The antibody Fv covered a surface of CutA1, a divalent ion tolerance protein from Comamonadaceae, made up of strands bearing aromatic and acidic side chains, a largely nonpolar loop and acidic stretches of helix. All structures were computed, so every effect on binding is a prediction rather than a measurement.

Target sequence: MPAGADTPNLCVVTTTVGSAQDARRLAQAAVHARLAACVQVETITSHFRWEGAVQEEAEWRLTCKTAPRAAEALLALLDEQHPYALPEMVVQRLQASPAYGQWVDGEVAP

Starting antibody: VH: EVQLQQSGAELVKPGASVKLSCTSSGFTFTNSVMQWVKQRPEEGLEWIGRINTANRVTKYDPKFQGKATITVDTSSNTAYLQLNSLTSEDTALYYCTRLLDIHNRKIDYWGQGTLVTVSA VL: DIQMTQSPASLSASVGETVTITCRASGNIGSSLSWFQQKQGKSPQLLVYSVSRLADGVPSRFSGSGSGTQYSLKINSLQPEDFGTYYCQHSTSSTTTFGGGTKLEIK

Numbering is sequential along each chain. Antibody residues are marked heavy-chain or light-chain, and unmarked residues belong to the target.

Initially, heavy-chain CDR3 reached from the strand residues Phe48, Trp50, Glu57 and Glu59 to the loop residues Tyr84, Ala85 and Leu86. Light-chain CDR3 hydrogen-bonded to the backbone of Asp79, Glu80 and His82.

## Mutant 1

Heavy-chain S32R and K59F made the modelled interaction much weaker. The serine had grazed Leu86, and the lysine had formed a salt bridge with Asp79, which phenylalanine cannot do. The mutant could not be placed reliably, so its contacts were unknown.

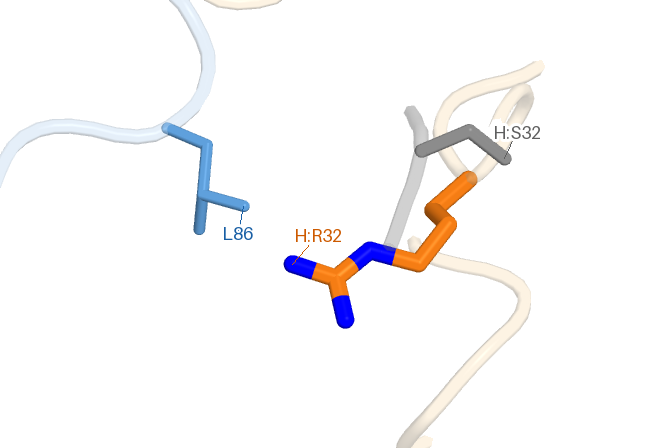
Heavy-chain S32R near Leu86, with the old side chain gray, the new one orange and target residues blue. Only one of the repeated predictions is pictured each time, with dashes for its possible hydrogen bonds; only those that persist from model to model count as bonds in the text.

## Mutant 2

With heavy-chain N104L and light-chain R53K, the modelled interaction weakened sharply. Leucine still lay against Gly18 but lacked asparagine's hydrogen bond to that backbone, and lysine did not retain arginine's salt bridge to Glu57 here. Heavy-chain Asp101 also lost its main-chain bond to Ala85.

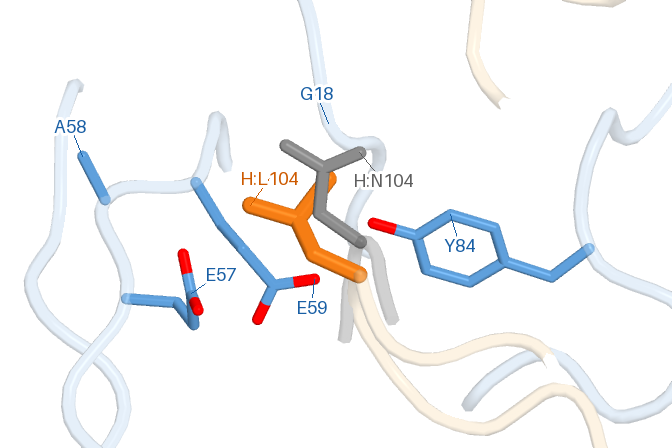
Heavy-chain N104L among Gly18, Glu57, Ala58, Glu59 and Tyr84.

## Mutant 3

Heavy-chain L99Y plus light-chain S91F gave a weaker modelled interaction. Tyrosine kept leucine's contact with Ala85, while phenylalanine covered Pro83, Tyr84 and Ala85 where serine had only brushed Pro83. However, heavy-chain Asp101 lost a hydrogen bond to Ala85, suggesting that the added rings crowded this loop.

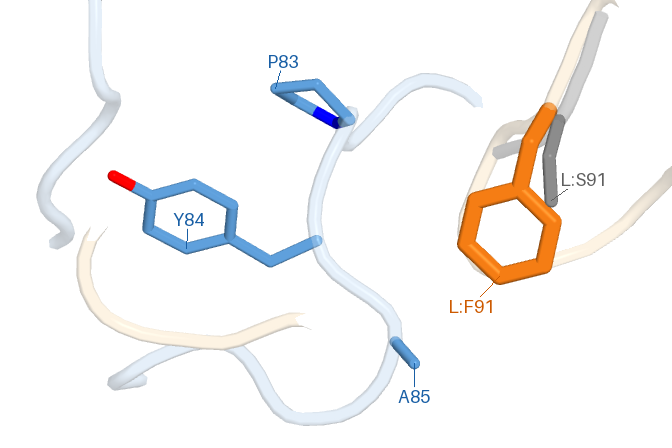
Light-chain S91F beside Pro83, Tyr84 and Ala85.

## Mutant 4

Combining heavy-chain H103W with light-chain G30Y and S31I greatly weakened the modelled interaction. The histidine had met Phe48 and hydrogen-bonded to Glu59, the glycine had skimmed Gln21 and Asp22, and the serine had bonded to Ser19 and Asp22. No dependable binding mode emerged; the bulkier, more hydrophobic replacements may have suited these polar sites poorly.

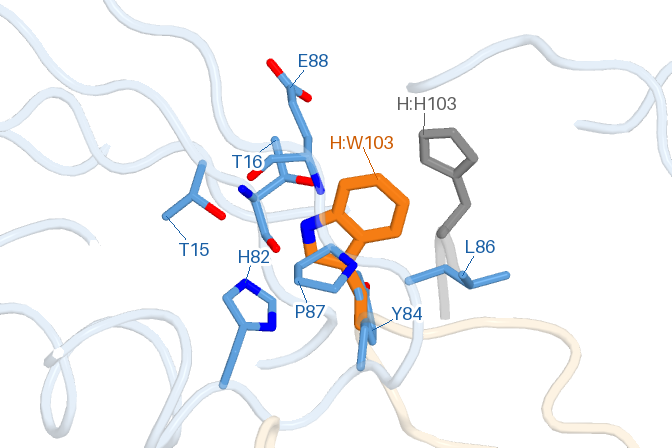
Heavy-chain H103W overlaid on the earlier design's pose, near Thr16, Tyr84, Leu86 and Glu88.

## Mutant 5

Heavy-chain D101N and R105E, with light-chain S94K, left the modelled interaction far weaker. The aspartate had bonded to the backbone of Ala85 and Leu86, the serine to that of Glu80, and the arginine had paired with Glu57. The new orientation was uncertain, but repulsion between the introduced glutamate and Glu57 was a plausible contributor.

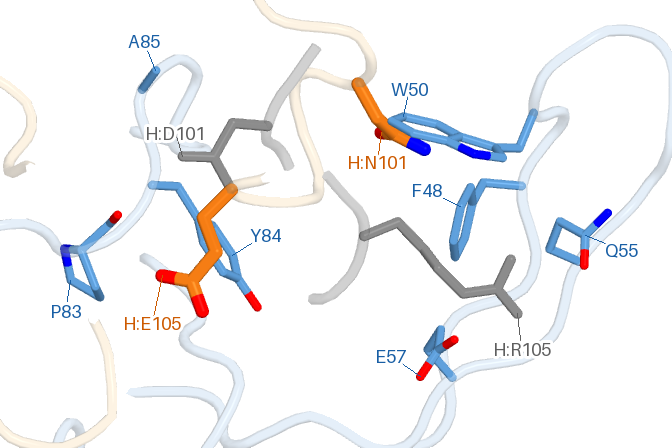
Heavy-chain D101N and R105E overlaid on the earlier design's pose, near Phe48, Trp50, Glu57 and Ala85.

## Mutant 6

After light-chain S31R and S93K, the modelled interaction was much weaker. Light-chain Ser31 had bonded to Ser19 and Asp22, while light-chain Ser93 had nestled against Ala85 and Pro87, bonding to the backbone of Asp79 and His82. Long side chains may have disturbed this close fit, although no trustworthy structure showed how.

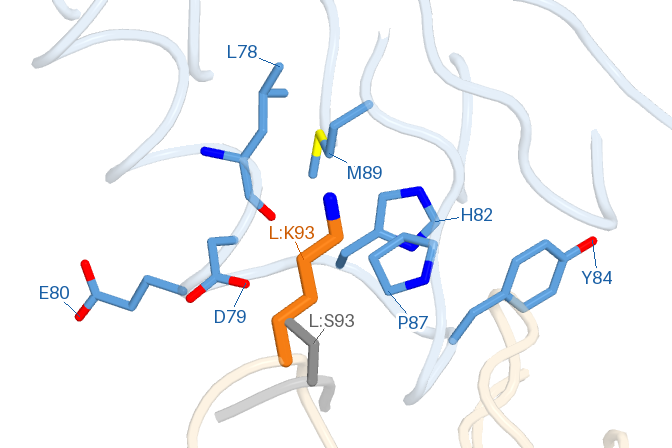
Light-chain S93K overlaid on the earlier design's pose, near Asp79, Glu80, His82 and Pro87.

## Mutant 7

Heavy-chain I107V with light-chain S31R left the modelled interaction essentially unchanged and was not adopted. Valine kept isoleucine's contact with Trp50 but not Glu51, and arginine rested on Ser19 without serine's hydrogen bonds. This tolerance pointed tentatively to light-chain S93K as the greater problem in mutant 6.

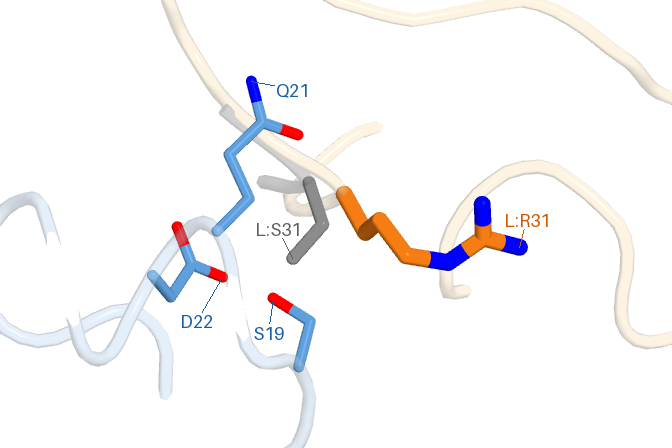
Light-chain S31R beside Ser19, Gln21 and Asp22.

## Mutant 8

Light-chain R53T and S93R weakened the modelled interaction. Threonine gave up the salt bridge to Glu57, whereas the new arginine kept serine's partners and added a salt bridge to Asp79. That gain apparently failed to offset the lost charge pair, the extra bulk, or both.

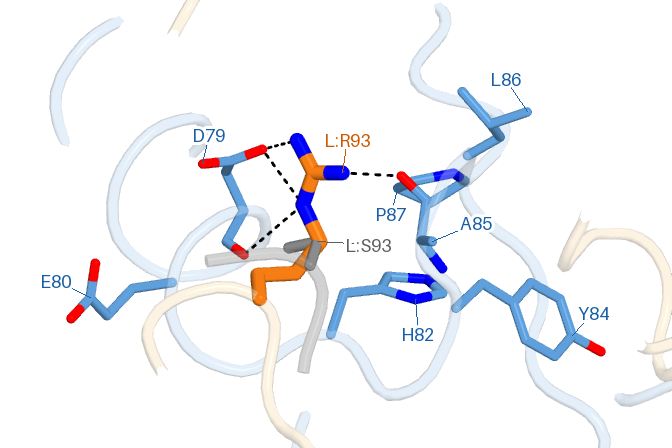
Light-chain S93R among Asp79, His82, Ala85 and Pro87.

## Mutant 9

Light-chain G30S and T92I produced a far weaker modelled interaction. The glycine had sat beside Gln21 and Asp22, and the threonine had touched Gln81 and hydrogen-bonded to the Glu80 backbone. Isoleucine has no hydroxyl for such a bond, but without a credible structure the cause stayed unresolved.

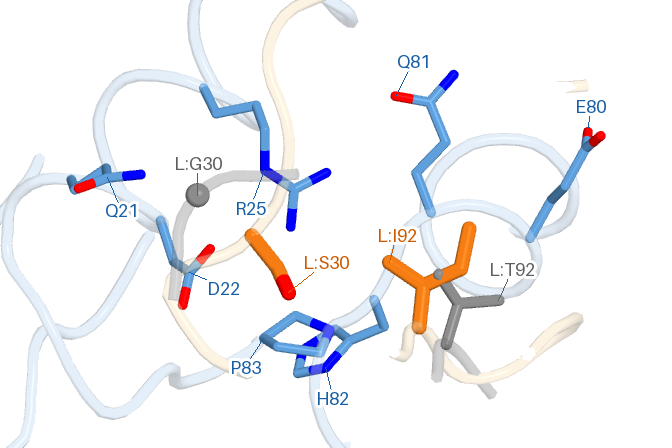
Light-chain T92I and G30S near Gln21, Asp22, Glu80 and Gln81.

## Mutant 10

Under heavy-chain R50T and I102V, the modelled interaction held about level, and the starting design remained the current lead. Threonine gave up only arginine's marginal contact with Ala85. Valine leaned on Trp50 where isoleucine had met Leu86, perhaps an even exchange of hydrophobic partners.

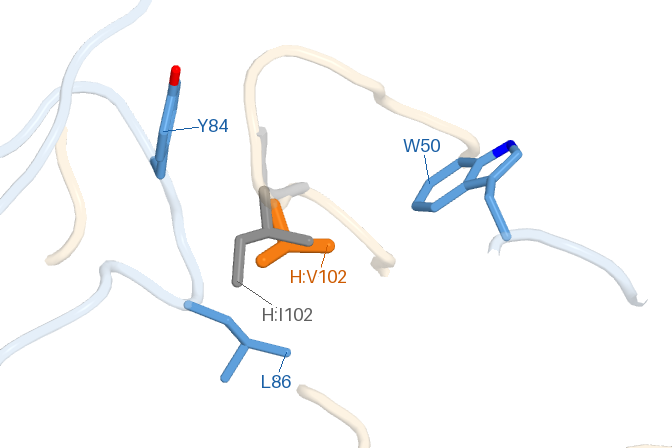
Heavy-chain I102V near Trp50, Tyr84 and Leu86.

## Mutant 11

Heavy-chain A54V, R105K and D108E strengthened the modelled interaction, and this mutant became the current lead. Lysine preserved arginine's packing against Phe48 and Trp50 and its salt bridge to Glu57, but lost the hydrogen bond to Gln55. The other edited positions made no stable target contact before or after. Elsewhere, heavy-chain Ile102 reached Trp50 and light-chain Ser93 gained a hydrogen bond to Asp79, so the benefit may have been indirect.

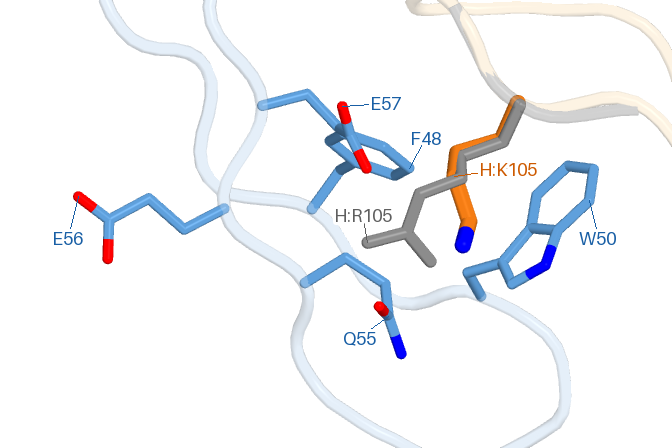
Heavy-chain R105K beside Phe48, Trp50, Gln55 and Glu57.

## Mutant 12

Added to the current lead, heavy-chain R50L, N52Q and L99N made the modelled interaction much weaker. The first two edits removed glancing contacts with Ala85 and Leu86, respectively. The new asparagine scarcely reached Ala85, whose methyl group was probably better served by leucine.

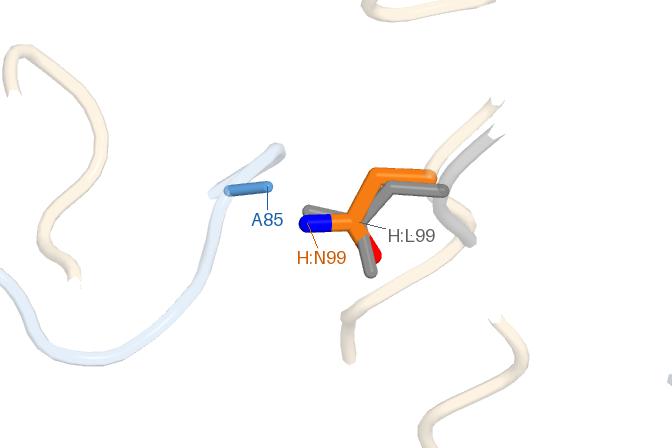
Heavy-chain L99N beside Ala85.

## Mutant 13

Heavy-chain N52R and D101L made little difference to the modelled interaction and were not kept. Where asparagine had grazed Leu86, arginine packed against it, bonded to the Ala85 backbone and paired with Asp79, while heavy-chain Lys59 switched to Glu80. Leucine retained aspartate's Tyr84 contact and main-chain bond to Ala85 but lost its other hydrogen bonds. Gains and losses may have cancelled.

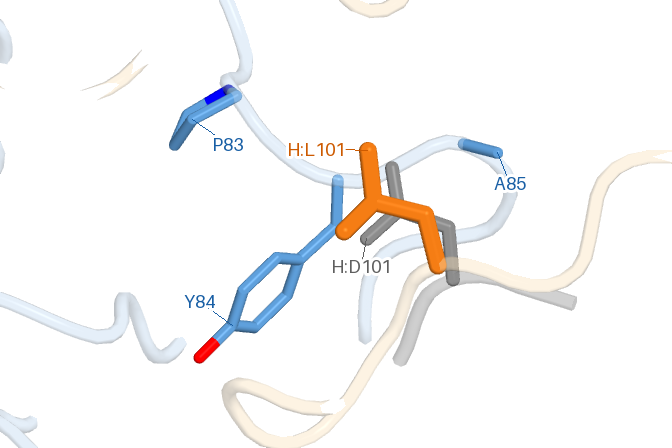
Heavy-chain D101L beside Pro83, Tyr84 and Ala85.

## Mutant 14

Heavy-chain K105G, K106Y and I107M severely weakened the modelled interaction. Glycine, with no side chain, forfeited lysine's Phe48 packing and Glu57 salt bridge, and all three positions lost touch with Trp50. This stretch of CDR3 appeared to have let go of the strands.

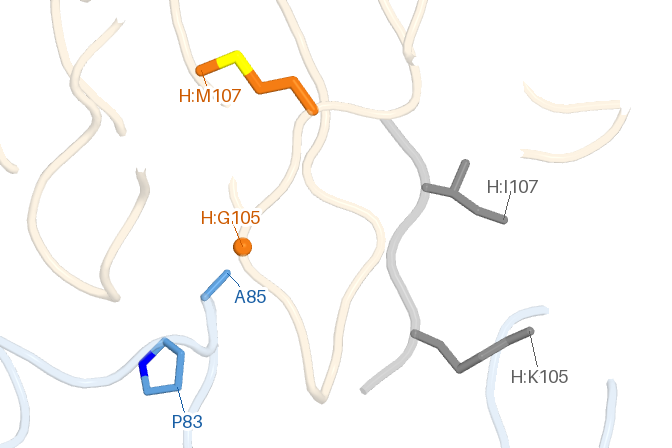
Heavy-chain K105G and I107M near Pro83 and Ala85, with the old binder overlaid on the new pose.

## Mutant 15

With heavy-chain I102F and I107V, the modelled interaction grew stronger, and both edits entered the current lead. Phenylalanine kept isoleucine's contacts with Trp50 and Leu86 and extended to Phe48, while valine maintained the existing Trp50 contact. A ring spanning this hydrophobic patch offered a likely explanation, although neither edit was tried alone.

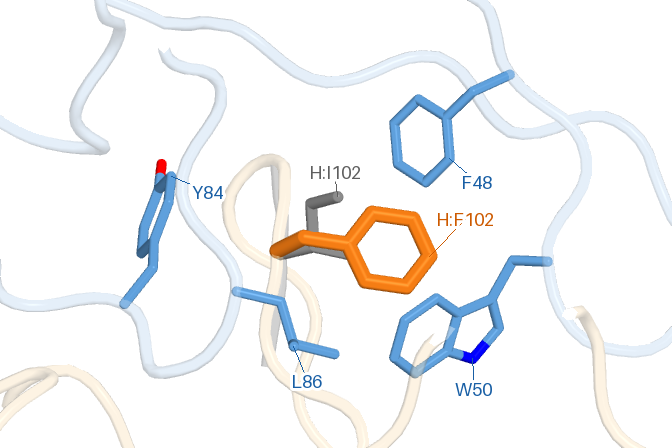
Heavy-chain I102F among Phe48, Trp50, Tyr84 and Leu86.

## Mutant 16

Heavy-chain F29S and light-chain R53K yielded a stronger modelled interaction and were carried forward. Neither phenylalanine nor serine engaged the target steadily, and lysine, unlike in mutant 2, kept arginine's salt bridge to Glu57. The contacts did not explain the gain.

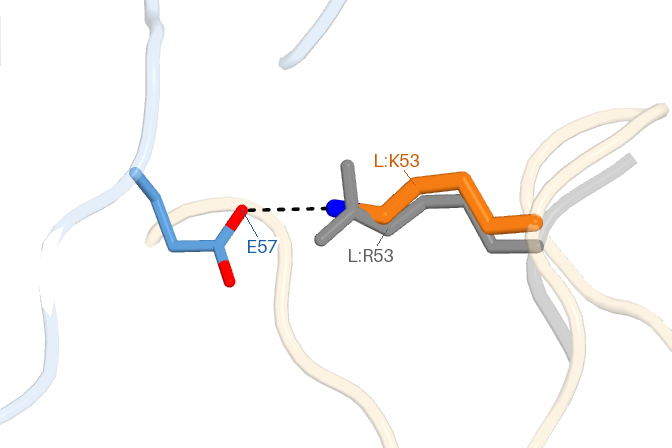
Light-chain R53K beside Glu57.

## Resulting design

Mutant 16 was the best overall, with a far stronger modelled interaction than the start and a confidently predicted interface. It carried heavy-chain F29S, A54V, I102F, R105K, I107V and D108E, plus light-chain R53K.

Final antibody: VH: EVQLQQSGAELVKPGASVKLSCTSSGFTSTNSVMQWVKQRPEEGLEWIGRINTVNRVTKYDPKFQGKATITVDTSSNTAYLQLNSLTSEDTALYYCTRLLDFHNKKVEYWGQGTLVTVSA VL: DIQMTQSPASLSASVGETVTITCRASGNIGSSLSWFQQKQGKSPQLLVYSVSKLADGVPSRFSGSGSGTQYSLKINSLQPEDFGTYYCQHSTSSTTTFGGGTKLEIK

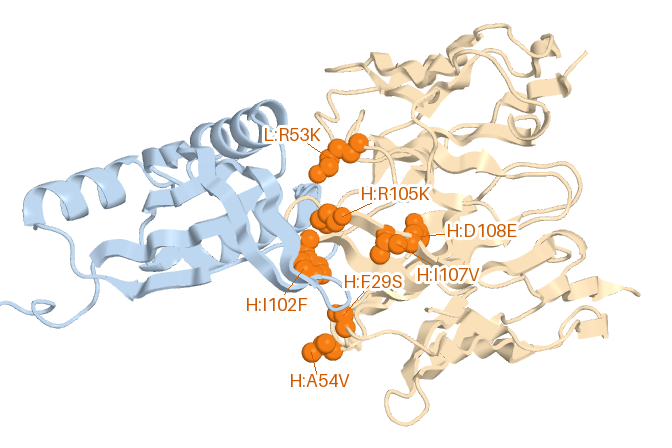
The final complex, with the target pale blue, the antibody pale orange and side chains that differ from the start as orange spheres.

## Preferences of the target

Because edits always came in groups, preferences at single positions remained inferences. The predictions favored a heavy-chain CDR3 that covered Phe48, Trp50, Ala85 and Leu86, with leucine at 99, an aromatic ring at 102, a long basic side chain at 105 and valine or isoleucine at 107. Around this core, they favored positive charges at light-chain 53 and heavy-chain 59, facing Glu57 and Asp79. The best designs also kept hydrogen-bonding side chains at heavy-chain 103 and 104, and small hydroxyl residues at light-chain 92 to 94 against the target backbone.

The predictions disfavored combinations that put glutamate or glycine at heavy-chain 105, added bulk at light-chain 91 or 93, or made heavy-chain 104 or light-chain 92 nonpolar. Extra contacts were no assurance of stronger predicted binding when existing hydrogen bonds or salt bridges were lost.